Mutating a minibinder against acyl-coenzyme A thioesterase 13

The target, acyl-coenzyme A thioesterase 13 from Acytosteliaceae: MSKPQNIKEKEEALFKLLDQWKGLTGFDSVMFKYLKMESIDHEKNSIIMSMTVPQELCNVLSTLHGGAMATLVDIVSSIAIISTDPSNMPPSVSVDLSISYAATAPLGETITIESLVYKIGKNLAFSDTTIYNSKKKKITQKHKDKIFANT

The starting 78-residue binder: SGPEVIIDAEVLKIEDVDPADSVNGPPKPGDRAYRFKGKPFFANPNTTVFVTQDSGAVYRVRRDPDDPDRLIVQNIAS

The two are predicted to dock like this:
């Protein structure tokens, strides 16, 4: 069980990383710009993040693009895994991502992304990530296992 | 980041909080319900919630592990 000071240090390290990522350019940087942390549960190894759907993540029908949903799942699952030990988590890549779509969310809707880390092994980490609409209904019906390959 | 400040908590009855209105619902066994700056949430000693104000200020909010009637609060962005 983490002590209060250890929790504070973990969160400070995590937010330093997230601030650095907001300053980056490229495809993923758009997500970091709009993502907000809502909560971290250090006992269950889960996080909840949110986003108000911006135009640049929408398809031509002004709903959240399926590709953006996949990118959100990948990014938030990575953040969840890093949040378990932000100062010591090694660099990682996704090895496997499985996602299915049940619905989408319109421009301007606030969505929440919950990621639960259920296993951290020596070379691999696994999380379940789900996106919900503003009424807390799933818009992804399936989660992914994120496999992190440490070099 | 500002300093951590301990304040008296606004404690809620869990049954009075719609989990959909909370930052992090539904509650888990052992959670208590709280409100901070208009936002209801559920917490145990290992829960951190981030509350954003219209001004852009962000507060890191935790339950005091030694006293469930207090919160530890820190302004981390403004």
């Amino acid at each position: 069980m983490s002590k209060p000071q250890n929790i504070k240090e973990k969160e400070e390290a995590l937010f330093k990383l997230l601030d650095q990522w907001k300053g980056l350019t490229g495809f993923d940087s758009v997500m970091f710009k709009y993502l907000k942390m809502e909560s971290i549960d250090h006992e269950k190894n889960s996080i909840i993040m949110s986003m108000t759907v911006p135009q640049e993540l929408c398809n031509v029908l002004s709903t959240l693009h399926g590709g953006a949903m996949a990118t959100l799942v990948d990014i938030v699952s990575s953040i969840a895994i890093i949040s378990t030990d932000p100062s010591n988590m090694p660099p990682s890549v996704s090895v496997d991502l499985s996602i299915s779509y049940a619905a989408t969310a319109p421009l301007g809707e606030t969505i929440t992304i919950e990621s639960l880390v259920y296993k951290i092994g020596k070379n691999l980490a696994f999380s379940d990530t789900t996106i919900y609409n503003s009424k807390k209904k799933k818009i992804t019906q399936k989660h992914k296992d994120k496999i992190f390959a440490n070099t | 980041s500002g300093p951590e400040v301990i304040i008296d908590a606004e404690v809620l009855k869990i049954e009075d909080v719609d989990p959909a209105d909370s930052v992090n619902g539904p509650p888990k066994p052992g959670d208590r319900a709280y409100r901070f700056k208009g936002k209801p949430f559920f917490a145990n000693p290992n829960t951190t919630v981030f509350v954003t104000q219209d001004s852009g200020a962000v507060y890191r909010v935790r339950r005091d592990p030694d006293d469930p009637d207090r919160l530890i609060v820190q302004n981390i962005a403004s």

The target site combines a helix bearing Lys8, Glu11 and Phe15, a strand running from Lys36 to Asp41, and neighboring strands and loops, including Lys135 and Lys136. All structures here are modeled, so every binding effect is a prediction rather than a measurement. Mutations are always in the binder.

1. Problem: True or false: V49K is predicted to boost affinity. Solution: False; it falls sharply. Val49, in binder strand 5, lightly brushes target Glu38 and Ser39. With lysine, no reliable binding mode emerges. A long, charged side chain may disrupt this strand's fit.

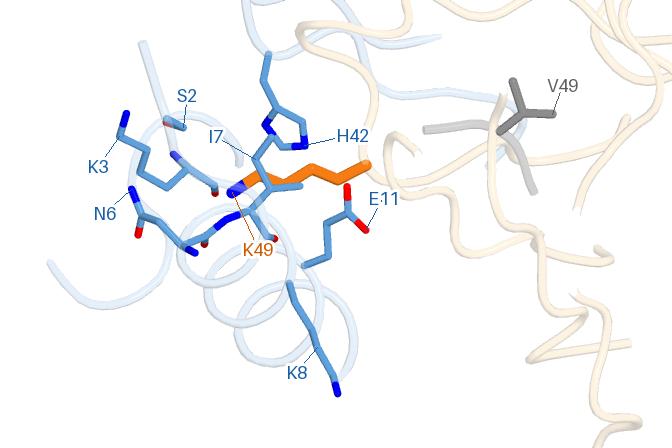
V49K on the earlier pose near target Ile7, Lys8 and Glu11, with the old side chain gray, the new orange and target residues blue. Here and below, any dashes link polar atoms that lie close in one sampled model; the text goes by what most predictions agree on, which may be fewer bonds.

2. Problem: Does S22A push predicted affinity up or down? Solution: Up, and this mutant becomes the running best. Serine and alanine at this loop position both just graze target Lys136, so contacts do not explain the gain.

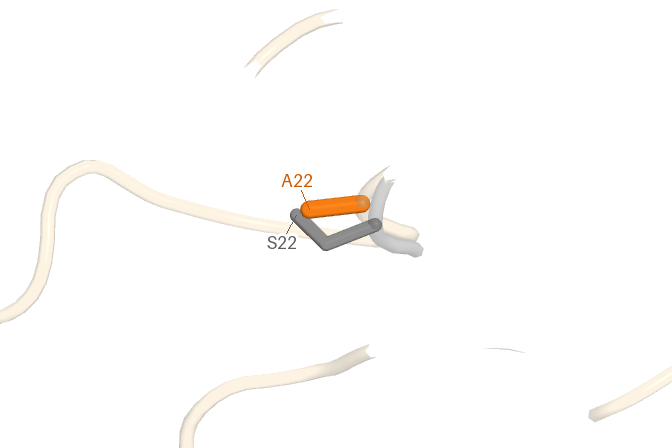
S22A, with no target residue close enough to draw.

3. Problem: Does K28H improve predicted binding? Solution: No, it is roughly neutral and is set aside. Loop residue Lys28 forms a salt bridge with target Asp41 and rests against Lys44. Histidine instead hydrogen-bonds to target Glu114, while binder Pro19 and Asn44 gain hydrogen bonds, perhaps balancing the loss.

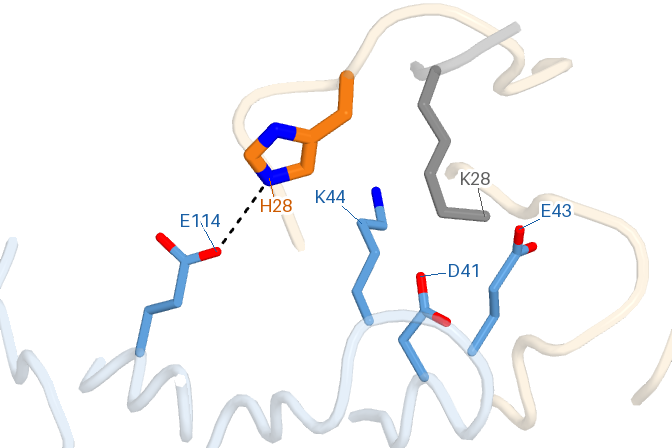
K28H with target Asp41, Lys44 and Glu114.

4. Problem: Describe how T48S is predicted to bind compared with the running best. Solution: Far more weakly. Thr48, in strand 5, nestles against target Glu11, hydrogen-bonds to it and pairs backbones with Ile40. Serine retains none of this, and the binder moves. Threonine's extra methyl probably supports both packing and strand shape.

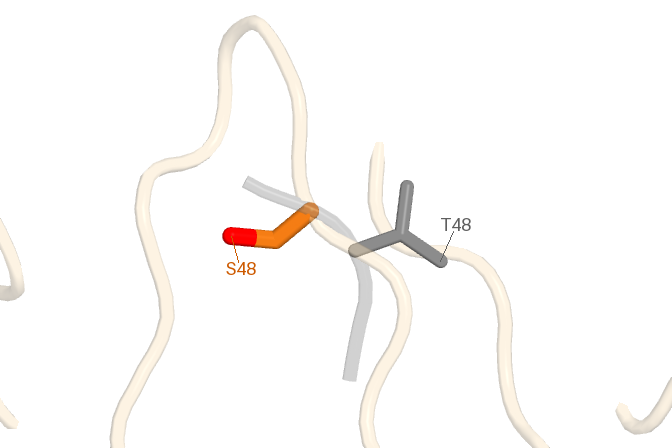
T48S, with the old binder on the new pose and no target residue close enough to draw.

5. Problem: Would you expect K28Q/F50Y to loosen the binder's hold? Solution: Yes, the modeled hold loosens. Gln28 stays against target Lys44 but loses the Asp41 salt bridge. In strand 5, Tyr50 keeps phenylalanine's contacts with target Phe15, Met37, Glu38 and Ile40 and adds a hydrogen bond to Glu11. Neither mutation is tested alone, so the cost cannot be assigned.

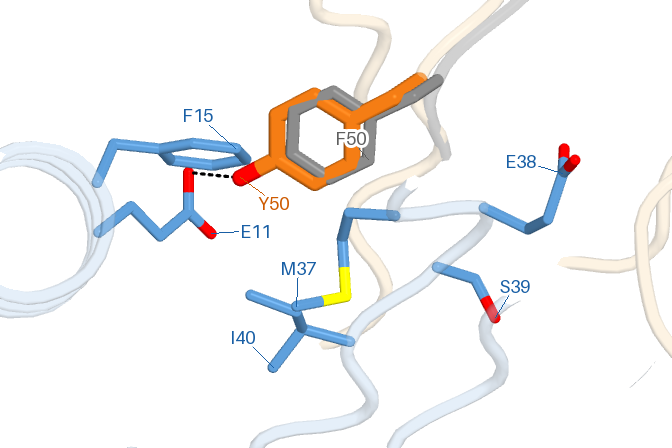
F50Y with target Glu11, Phe15, Met37 and Ile40.

6. Problem: True or false: E4N should raise predicted affinity. Solution: False; it drops steeply. Loop residue Glu4 forms a salt bridge with target Lys8. Shorter, uncharged asparagine makes no lasting contact and the binder repositions, suggesting that the charge pair helps orient it.

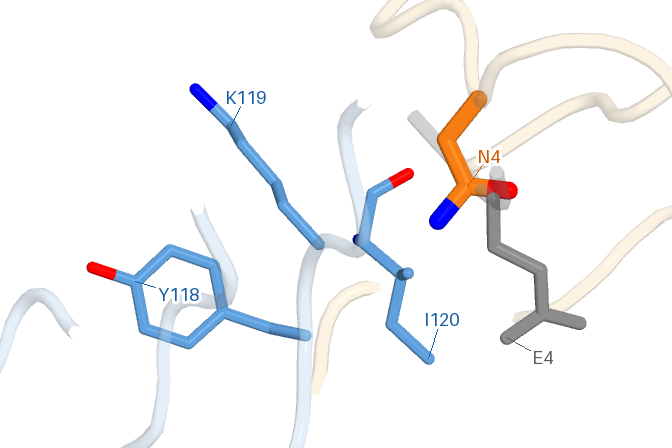
E4N, with the old binder on the new pose, near target Tyr118, Lys119 and Ile120.

7. Problem: Which way does K28H/I72V move predicted affinity? Solution: Up, and both mutations are kept. His28 gives up the Asp41 salt bridge and only skims target Lys44 and Glu114. Position 72, in strand 7, stays off the target with either residue. Elsewhere, binder Pro19, Asn24 and Asn44 gain contacts. Since K28H alone is neutral, I72V or the combination probably helps indirectly.

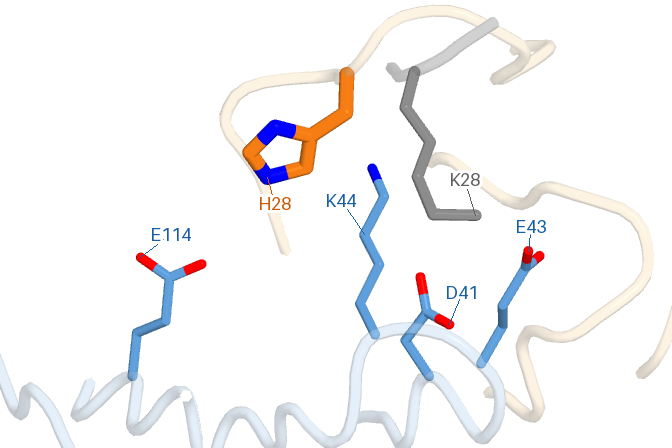
K28H with target Asp41, Lys44 and Glu114.

8. Problem: Does N24V improve modeled binding? Solution: No, it makes it worse. Loop residue Asn24 hydrogen-bonds to target Ser39 and touches Ile48. Valine, whose side chain cannot hydrogen-bond, lies against target Thr112, Tyr132 and Lys136 instead. That packing apparently fails to replace the polar contact.

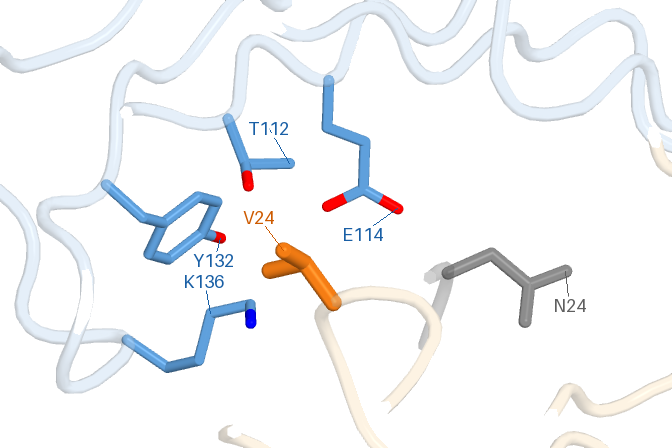
N24V, with the old binder on the new pose, near target Thr112, Tyr132 and Lys136.

9. Problem: How does F50M compare with the running best? Solution: It is predicted to bind much more weakly. Methionine still reaches target Phe15, Met37 and Ile40 and preserves backbone pairing with Glu38, but loses contact with Glu11. Binder Asn46 and Gln74 also lose hydrogen bonds. A rigid ring probably fills this largely hydrophobic patch better than a flexible chain.

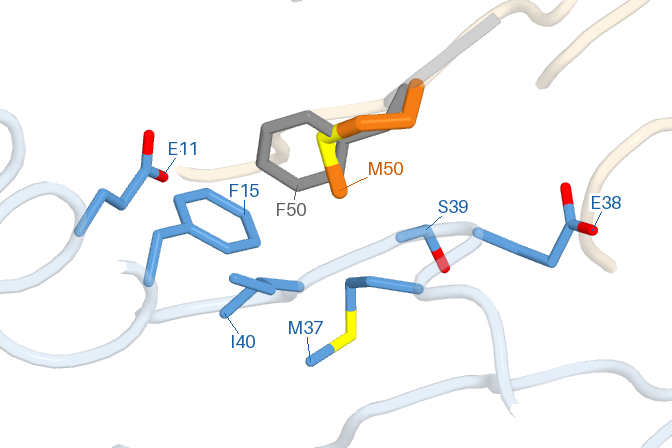
F50M with target Glu11, Phe15, Met37 and Ile40.

10. Problem: Would you expect E4W to loosen the hold? Solution: Yes, greatly, in the prediction. Tryptophan trades the salt bridge with target Lys8 for a glancing touch. Together with E4N, this suggests that the position needs negative charge, which bulk cannot replace.

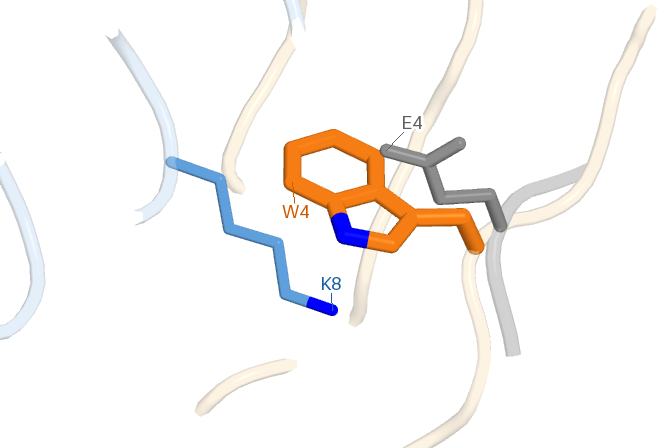
E4W with target Lys8.

11. Problem: True or false: R60Y would boost computed affinity. Solution: False; it falls a long way. Arg60, in strand 6, lies against target Lys8 and forms a salt bridge with Glu11. Tyrosine keeps only the Lys8 contact, so the lost charge pair is the likely cause.

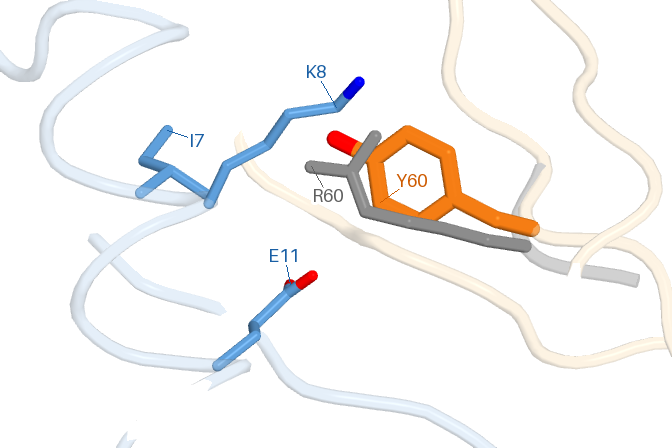
R60Y with target Ile7, Lys8 and Glu11.

12. Problem: Does R63I send predicted affinity up or down? Solution: Up, making this the running best. Neither arginine nor isoleucine at this strand 6 position consistently meets the target. Isoleucine generally suits strands and might steady the fold, but the contacts offer no explanation.

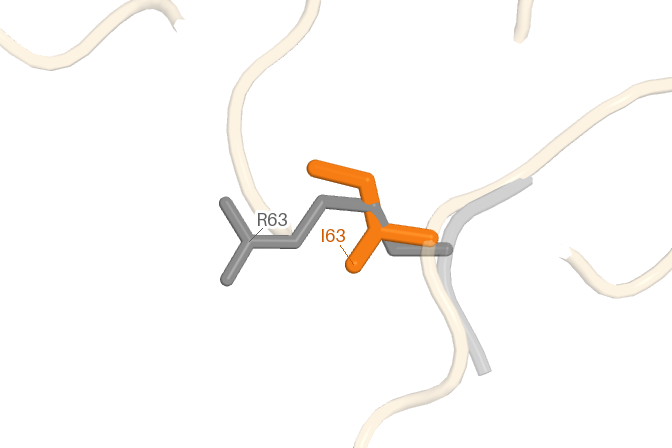
R63I, with no target residue close enough to draw.

13. Problem: Does P19S improve predicted binding? Solution: No, it is roughly neutral, so proline stays. Loop residue Pro19 rests against target Lys135 and Lys136 and makes a backbone hydrogen bond to the latter. Serine loses only the Lys135 contact, which seems dispensable.

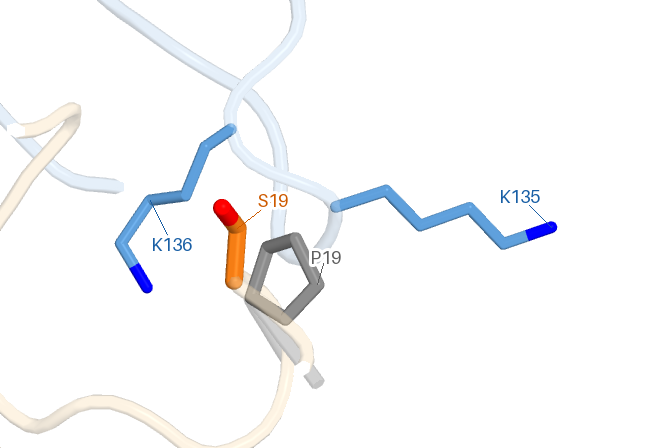
P19S with target Lys135 and Lys136.

14. Problem: Describe the predicted binding of R60H/Q74E relative to the running best. Solution: It is weaker. His60 removes a positive charge near target Lys8 but reduces the Glu11 salt bridge to a hydrogen bond. In strand 7, Glu74 turns glutamine's hydrogen bond with Lys8 into a salt bridge. Losing arginine may outweigh that gain, consistent with R60Y, although this mutant cannot separate the effects.

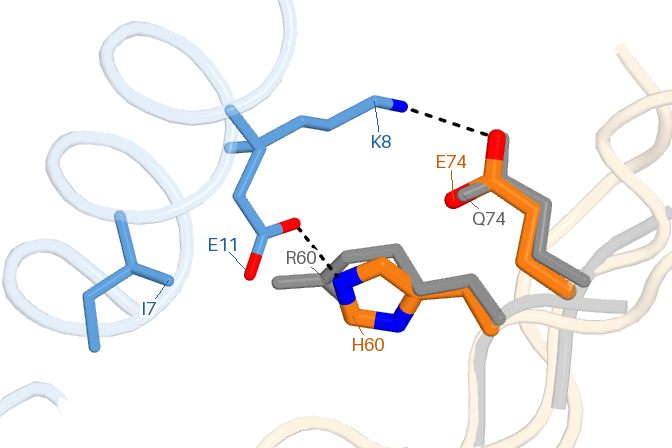
R60H/Q74E with target Ile7, Lys8 and Glu11.

15. Problem: Would you expect P19A to loosen the hold? Solution: No, the modeled hold is essentially unchanged, and proline remains. Alanine keeps the contacts with target Lys135 and Lys136, including the backbone hydrogen bond. As with serine, the backbone appears to matter more than the ring.

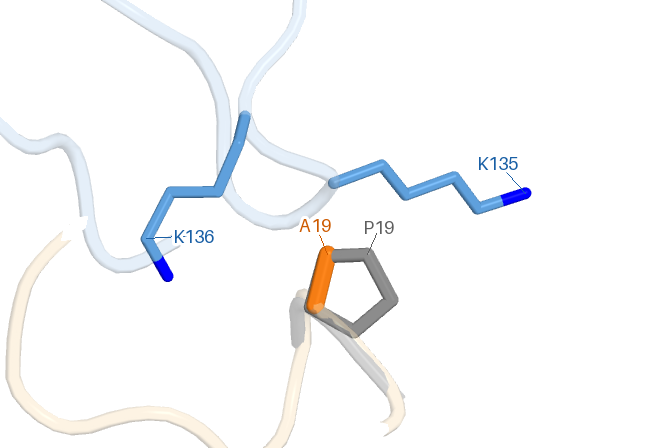
P19A with target Lys135 and Lys136.

16. Problem: True or false: S55D is predicted to boost affinity. Solution: False; it stays level, and serine is retained. Neither residue at this loop position engages the target, so the added charge presumably finds no partner.

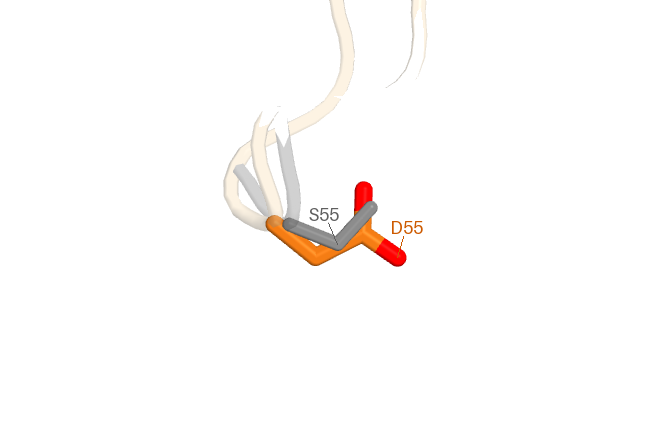
S55D, with no target residue close enough to draw.

17. Problem: Does V23H tip predicted affinity up or down? Solution: Neither, it seems, so valine stays. Loop residue Val23 grazes target Glu38, whereas histidine hydrogen-bonds to it. The new bond may be worth little more than the bonds to water it replaces.

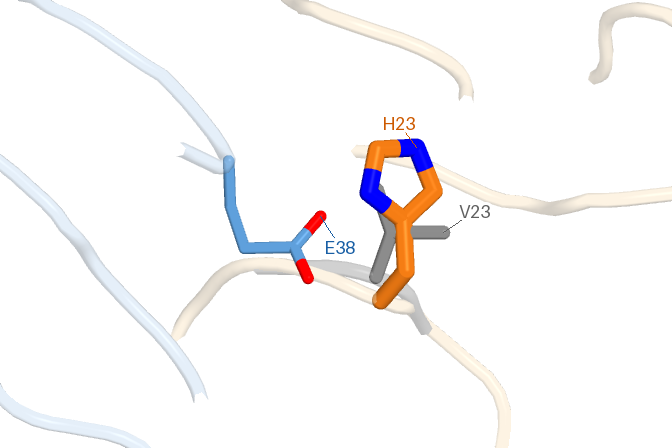
V23H with target Glu38.

18. Problem: Does P40F improve predicted binding? Solution: No, it is about neutral and is not kept. Position 40, in binder strand 4, stays clear of the target with either ring. Binder Ala20 and His28 gain contacts with target Lys135 and Glu114, respectively, without evident benefit.

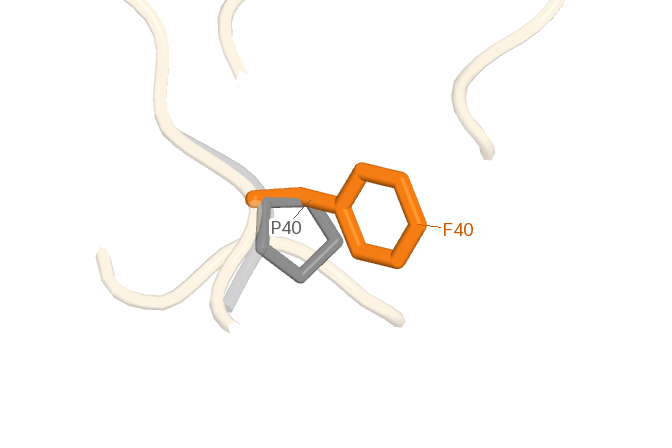
P40F, with no target residue close enough to draw.

The best design overall, S22A/K28H/R63I/I72V, is predicted to bind far better than the start: SGPEVIIDAEVLKIEDVDPADAVNGPPHPGDRAYRFKGKPFFANPNTTVFVTQDSGAVYRVRIDPDDPDRLVVQNIAS

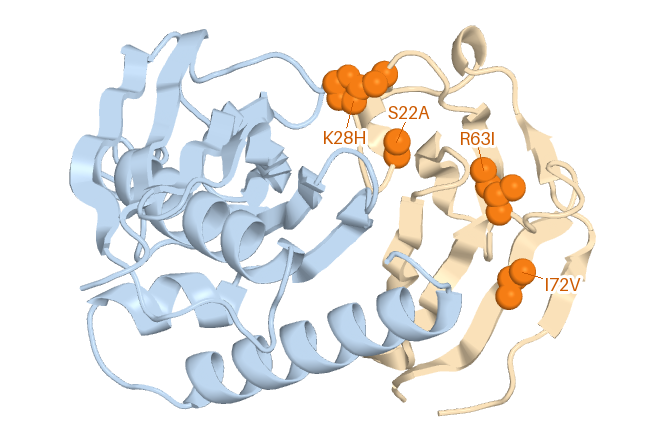
The final complex, with the target pale blue, the binder pale orange and the mutated side chains as orange spheres.

The predictions favor a binder strand that pairs with the target backbone at Glu38 and Ile40. On that strand, they favor threonine at 48 against target Glu11, valine over lysine at 49, and phenylalanine at 50 against target Phe15, Met37 and Ile40. They also favor complementary charges facing the target helix, with Glu4 meeting Lys8 and Arg60 meeting Glu11, and a polar Asn24 bonding to target Ser39.

Binder positions 19, 23, 40 and 55 tolerate the substitutions tried. The predicted gains come with mutations at the margins of the interface or outside it, for reasons the contacts leave open. The models argue against removing either charge pair with the helix, trimming Thr48 to serine, putting lysine at 49, replacing the Phe50 ring with methionine, or trading Asn24's hydrogen bond for hydrophobic packing.